The target is the mercuric transport protein periplasmic component from a Deltaproteobacteria bacterium.

Target sequence: MKTAAFAFALCLSAAAFAGQKTETLKVSGWKCDKCPPKTAAKVKEIKGVETASVDRAKGELTVTYDDSKVKRADLENAVATSGFSVAK

Starting nanobody, numbered sequentially: QVQLVESGGGLVQAGGSLRLSCAASGRTESIFLMGWFRQAPGKERDIVAAISWRGGSTYYADSVKGRFTISRDNAKNTVYLQMNSLKPEDTAVYYCNADTGSPGDDPEGDSWGQGTQVTVSS

Predicted starting complex, target first:
């Protein structure tokens, strides 16, 4: 039987391991070819951000980070200080 | 001010490889992001790849992913673009760019090289 049953209660929702989170932010104001990679590079400087990638066509910034060190507000602030803004 | 000198361009057959170099001098401490752009005849200058000066974060245009690699050598203040599996559509003048990381699109935060020609024959 069923020591295994107790294991799937632990495999619930988040695909990420403990503390890791992936979020996609909509970014307004990317009007130049360097604007997306510059934004990603600024966000990547935050301690606890593992990856930051961009899709200019969709206006998207996708960030993987340790959510015990980094909060969404930190990501939004880094986008703002880059001269752009998170939509919504 | 930052001065940029590109080298490594030339003529190569499709499927071949070239390595571009961009040596930075002057106020290199102000550099935040370096990149390669290219301009084919009759087209706008488009970004090819970029690398952050610290941390080594990279970006590639979709058309070059998996074929081109950007890298840096801190000791030489130099950025490289390794171009593999070259196609005729990669033919362009390649420009090095350095950006100080000023907010937004700030042309005064940019330095450009003079460009190096890459020609890929079929």

All structures and effects on binding are model predictions, presumably reasonable estimates but not measurements.

## Step 1: P103Y

In the binder's CDR3, P103 only grazes target residues T81, S82 and G83. With P103Y, predicted affinity rises, and this design becomes the baseline. The tyrosine lies against the same residues, probably covering this helix end and loop better than proline can. Nearby, binder S102 gains a hydrogen bond to target K42.

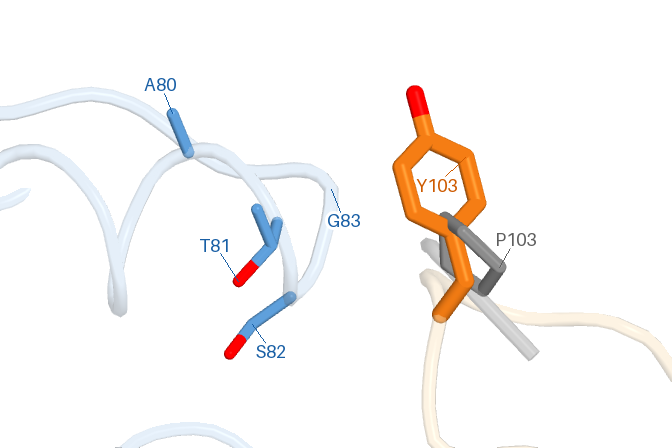
P103Y near target A80, T81, S82 and G83, with the old side chain gray, the new one orange and target residues blue. Only one of the repeated predictions is pictured each time, with dashes for its possible hydrogen bonds; the text counts only contacts that most of the models share.

## Step 2: S102D

S102D replaces the CDR3 serine that hydrogen-bonds to target K42. Predicted binding is unchanged, and the baseline stands. Aspartate forms a salt bridge with that lysine, perhaps merely trading one polar contact for another of similar value.

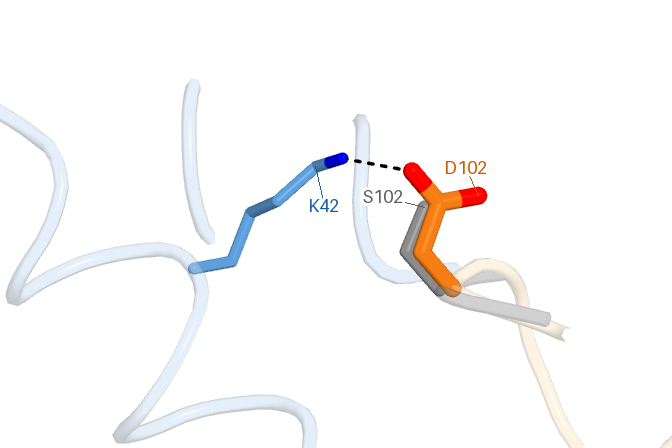
S102D beside target K42.

## Step 3: S102T+D105Y

This step edits both S102, the partner of target K42, and CDR3 residue D105, which rests against target C32. The calculation has no clear preference, so neither edit is kept. T102 loses the hydrogen bond, while Y105 still meets C32. The effects may be small or may cancel.

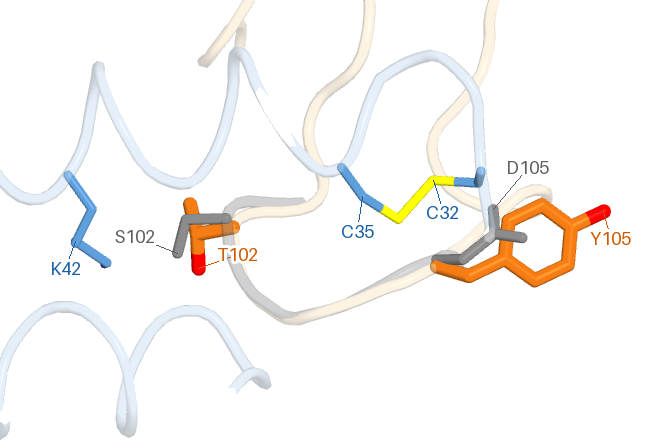
S102T+D105Y with target C32, C35 and K42.

## Step 4: G101S+S102D

In CDR3, the G101 backbone hydrogen-bonds to target K38, and the S102 side chain to target K42. The double variant is predicted to bind more tightly, and both edits enter the baseline. S101 retains the backbone bond and D102 forms its salt bridge. Since S102D alone was neutral, the gain points to serine 101 or to the combination, possibly through a less flexible loop.

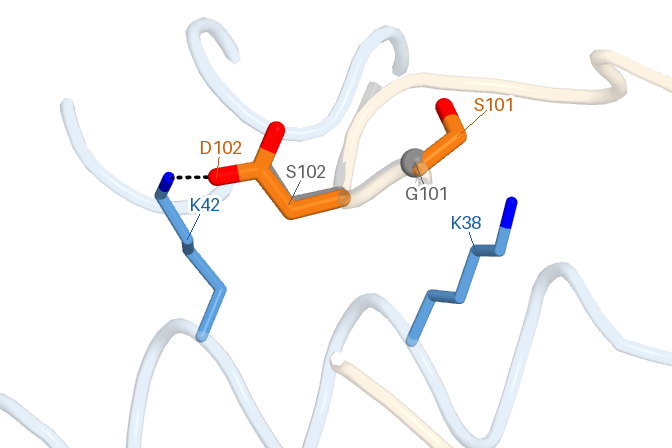
G101S+S102D with target K38 and K42.

## Step 5: S101D

S101D puts an acid at the binder position whose backbone bonds to target K38. Predicted affinity falls, and serine stays. D101 keeps that bond but gains no salt bridge, so the contacts do not explain the loss. Crowding or repulsion beside binder D99 and D102 may contribute.

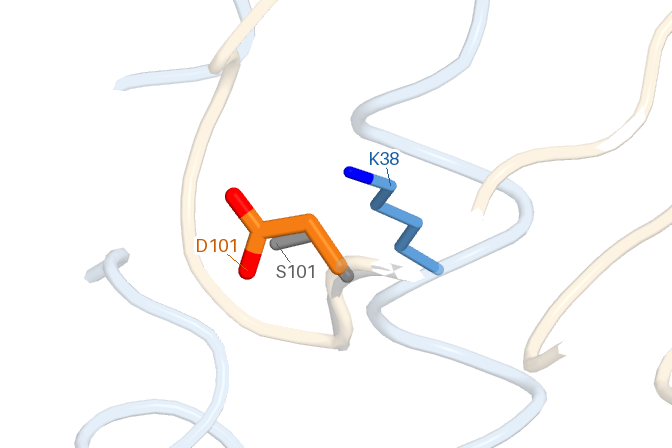
S101D beside target K38.

## Step 6: F32M+D110Y

F32 in CDR1 lies across target helix residues K38, A41 and K42, while D110 in CDR3 forms a salt bridge with target K34. Replacing both is strongly disfavored by the calculation, and the pair is dropped. The model can no longer place the binder reliably. Losing the aromatic ring, the charge pair or both could be responsible.

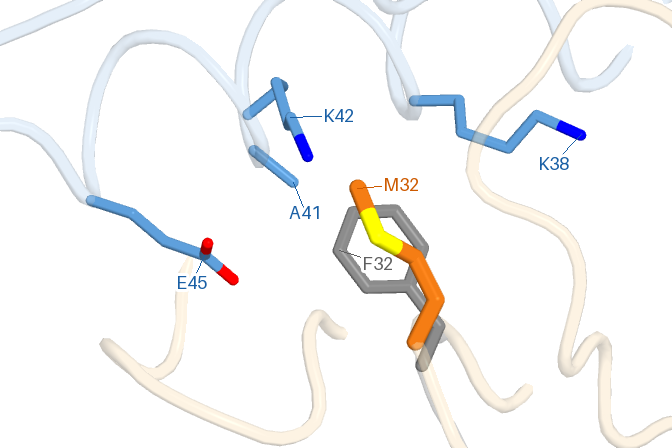
F32M with target K38, A41, K42 and E45.

## Step 7: D102T+Y103E

These edits replace binder D102, which pairs with target K42, and Y103, which covers target T81, S82 and G83. Predicted binding is reduced, so the baseline is retained. T102 only brushes the target, and E103 makes a backbone hydrogen bond to target K38 but leaves the tyrosine's patch. The lost ring and the lost salt bridge are both plausible causes.

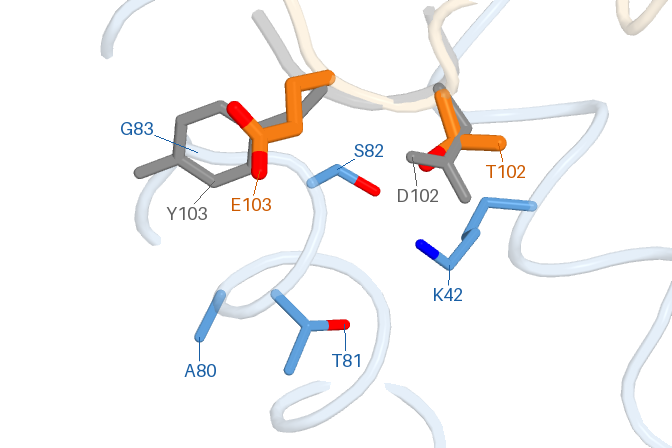
D102T+Y103E with target K42, A80, T81, S82 and G83.

## Step 8: G104R

G104 in CDR3 hydrogen-bonds through its backbone to target K38 and S82. G104R leaves predicted affinity about level and is not adopted. Arginine preserves both bonds, adds one to the backbone of target G83, and lies against G83 and F84. Binder Y103 loses contact with target T81, which may offset these gains, as may a positive charge near the target's lysines.

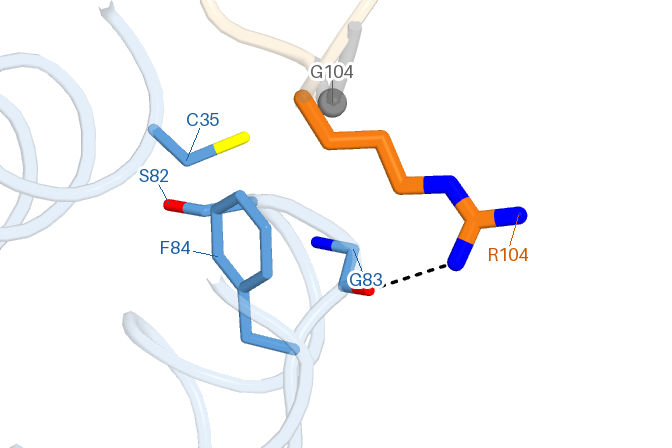
G104R with target C35, S82, G83 and F84.

## Step 9: Y59W+D105T

Y59 in CDR2 touches target P37 and V54, and D105 in CDR3 touches target C32. With both replaced, the design is predicted to bind more weakly and is set aside. W59 keeps P37 but loses V54, and T105 only skims target C32 and C35. This step alone cannot apportion the loss.

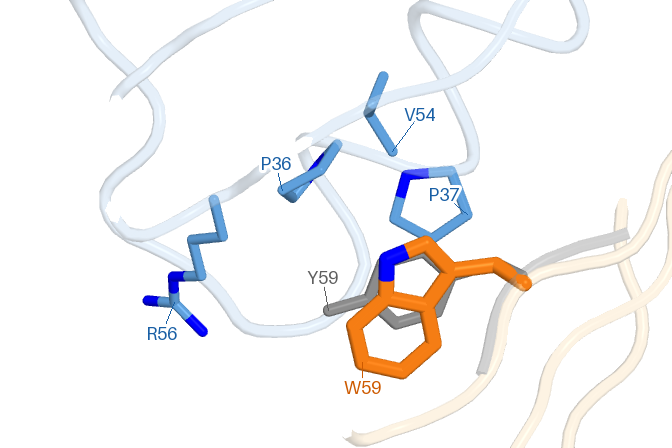
Y59W with target P36, P37, V54 and R56.

## Step 10: S57M

S57M lengthens a CDR2 side chain that touches only target A41. Predicted binding is improved, and the edit joins the baseline. Methionine extends along the target helix to P37, A40, A41 and K44. A larger side chain likely buries a mostly nonpolar surface that serine leaves open.

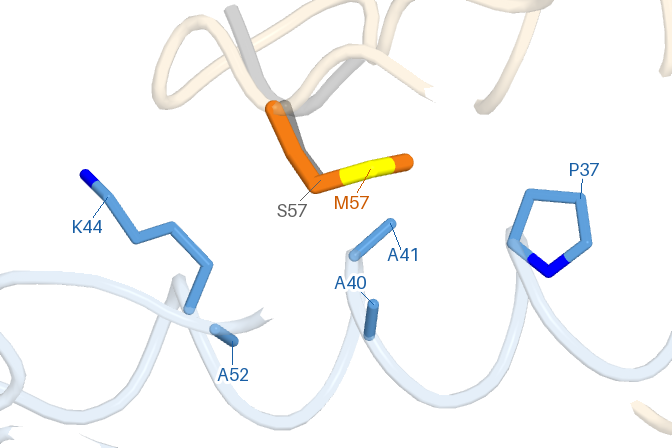
S57M with target P37, A40, A41, K44 and A52.

## Step 11: M57Y

M57Y exchanges the methionine spanning target P37, A40, A41 and K44 for an aromatic residue. The calculation rates the two about equally, and methionine remains. Tyrosine reaches the same residues, suggesting that coverage matters more here than exact shape.

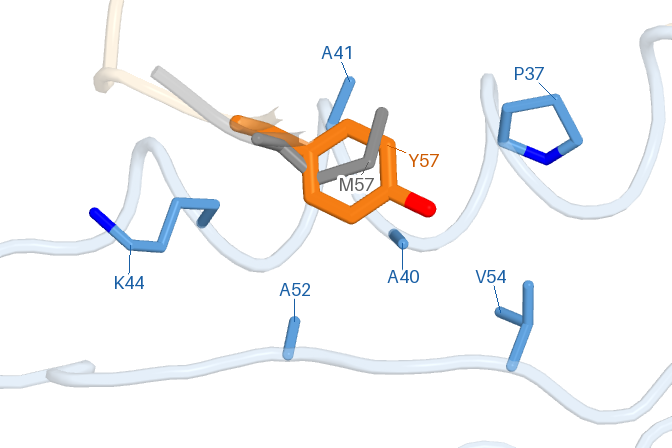
M57Y with target P37, A40, A41, K44, A52 and V54.

## Step 12: F32D+G104F

Binder F32 rests on target K38, A41 and K42, and the G104 backbone bonds to target K38 and S82. Predicted affinity falls sharply, and both edits are discarded. D32 finds no stable partner despite the nearby lysines. F104 contacts target C35, K38, T39, K42, S82 and F84, but the backbone bonds disappear, as does that from binder I47 to target D33. Either edit could be disrupting the fit.

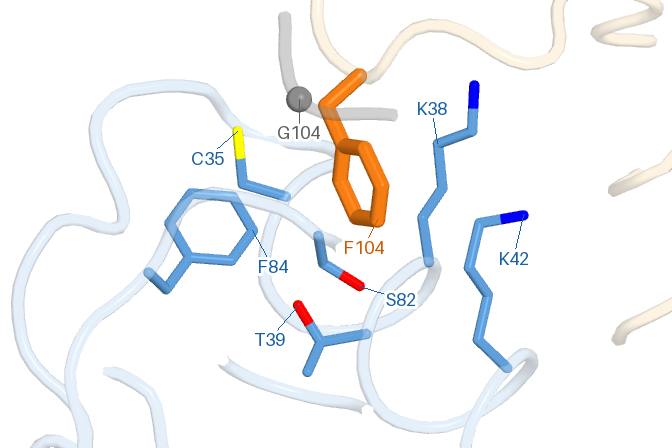
G104F with target C35, K38, T39, K42, S82 and F84.

## Step 13: Y59W

Here Y59W is made alone, replacing the binder tyrosine that meets target P37 and V54. Predicted binding is essentially unchanged, and tyrosine is kept. Tryptophan again holds P37 and gives up V54, apparently at little net cost. This casts suspicion on D105T or the combination in step 9, although the baseline has since changed.

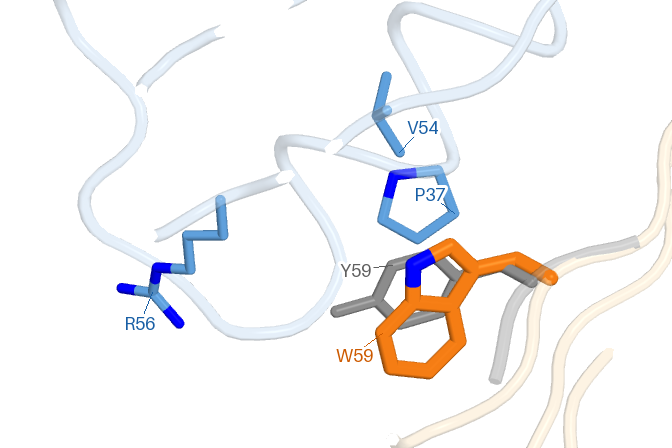
Y59W with target P37, V54 and R56.

## Step 14: Y103F

Y103F removes the hydroxyl from the binder ring lying over target T81, S82 and G83. Predicted affinity holds steady, as does the baseline. Phenylalanine makes the same contacts, so the ring probably supplies the benefit seen in step 1.

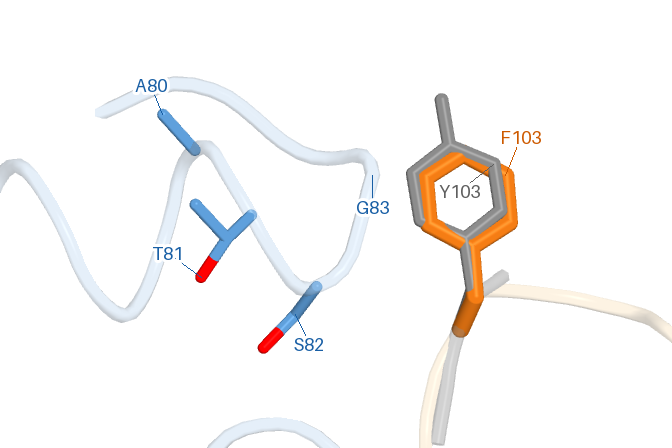
Y103F with target A80, T81, S82 and G83.

## Step 15: S101Q

S101Q places a longer, neutral side chain where the binder backbone bonds to target K38. The edit is disfavored by the calculation and is not kept. That bond survives, but binder Y103 loses target T81 and G83, and binder G104 loses its bond to target S82. With aspartate also disfavored, side chains larger than serine may suit this loop poorly.

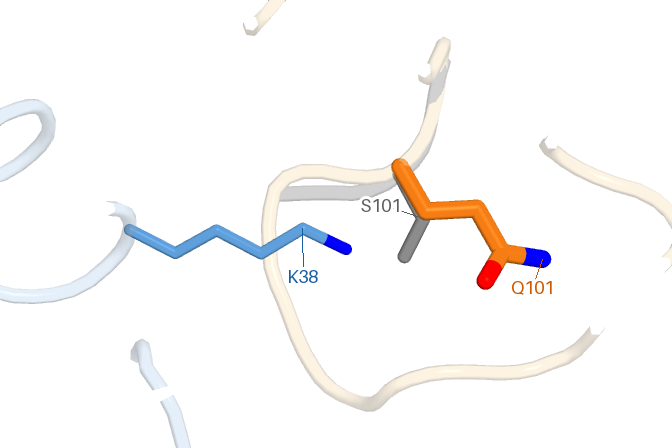
S101Q beside target K38.

## Step 16: A50L

A50L enlarges a CDR2 residue in contact with target P37. Predicted binding shows no clear change, so alanine stays. Leucine also reaches target K34, but binder L33 shifts from K34 to K38, and framework I47 loses its backbone bond to target D33. The gains and losses may balance.

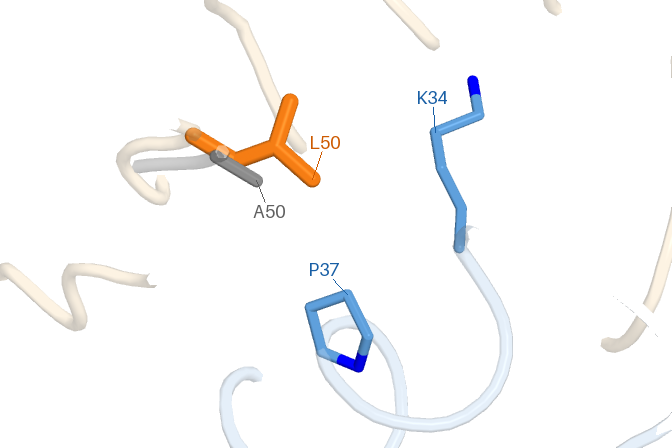
A50L with target K34 and P37.

## Final design and target preferences

The best design carries S57M+G101S+S102D+P103Y. It is predicted to bind far more tightly than the starting nanobody, with a confidently modelled interface.

Final sequence: QVQLVESGGGLVQAGGSLRLSCAASGRTESIFLMGWFRQAPGKERDIVAAISWRGGMTYYADSVKGRFTISRDNAKNTVYLQMNSLKPEDTAVYYCNADTSDYGDDPEGDSWGQGTQVTVSS

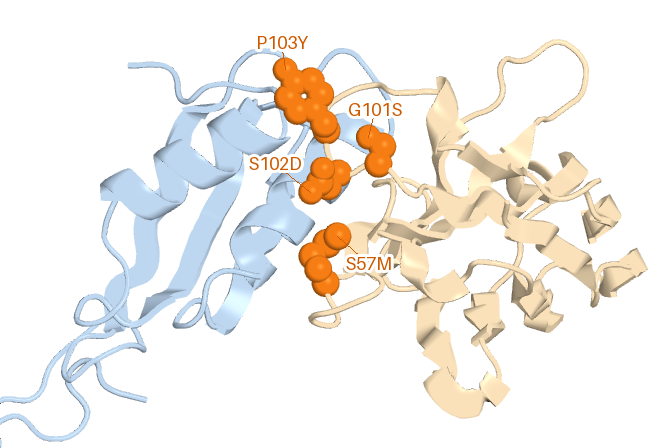
The final complex, with the target pale blue, the binder pale orange and side chains that differ from the start as orange spheres.

The predictions favor a binder that meets the target's lysine-rich helix with acids and covers the adjacent uncharged surface. Binder D99 pairs with target K34 and K38, D110 with K34, and D102 with K42, while binder R54 pairs with target E45. These pairings persist in the final model, though none is shown individually to improve predicted binding.

The clearest predicted gains come from an aromatic ring at binder position 103, over target T81, S82 and G83, and from methionine or tyrosine at 57, along target P37, A40, A41 and K44. Serine is favored at 101, alongside D102. Position 104 accepts glycine or arginine, both of which preserve the backbone bonds to target K38 and S82.

The calculations argue against aspartate or glutamine at 101, and extra bulk at 50 or 59 brings no predicted benefit. Binder F32, D110 and the backbone bonds at 104 are best preserved: both large predicted losses replace F32 together with D110 or G104, although neither isolates the cause.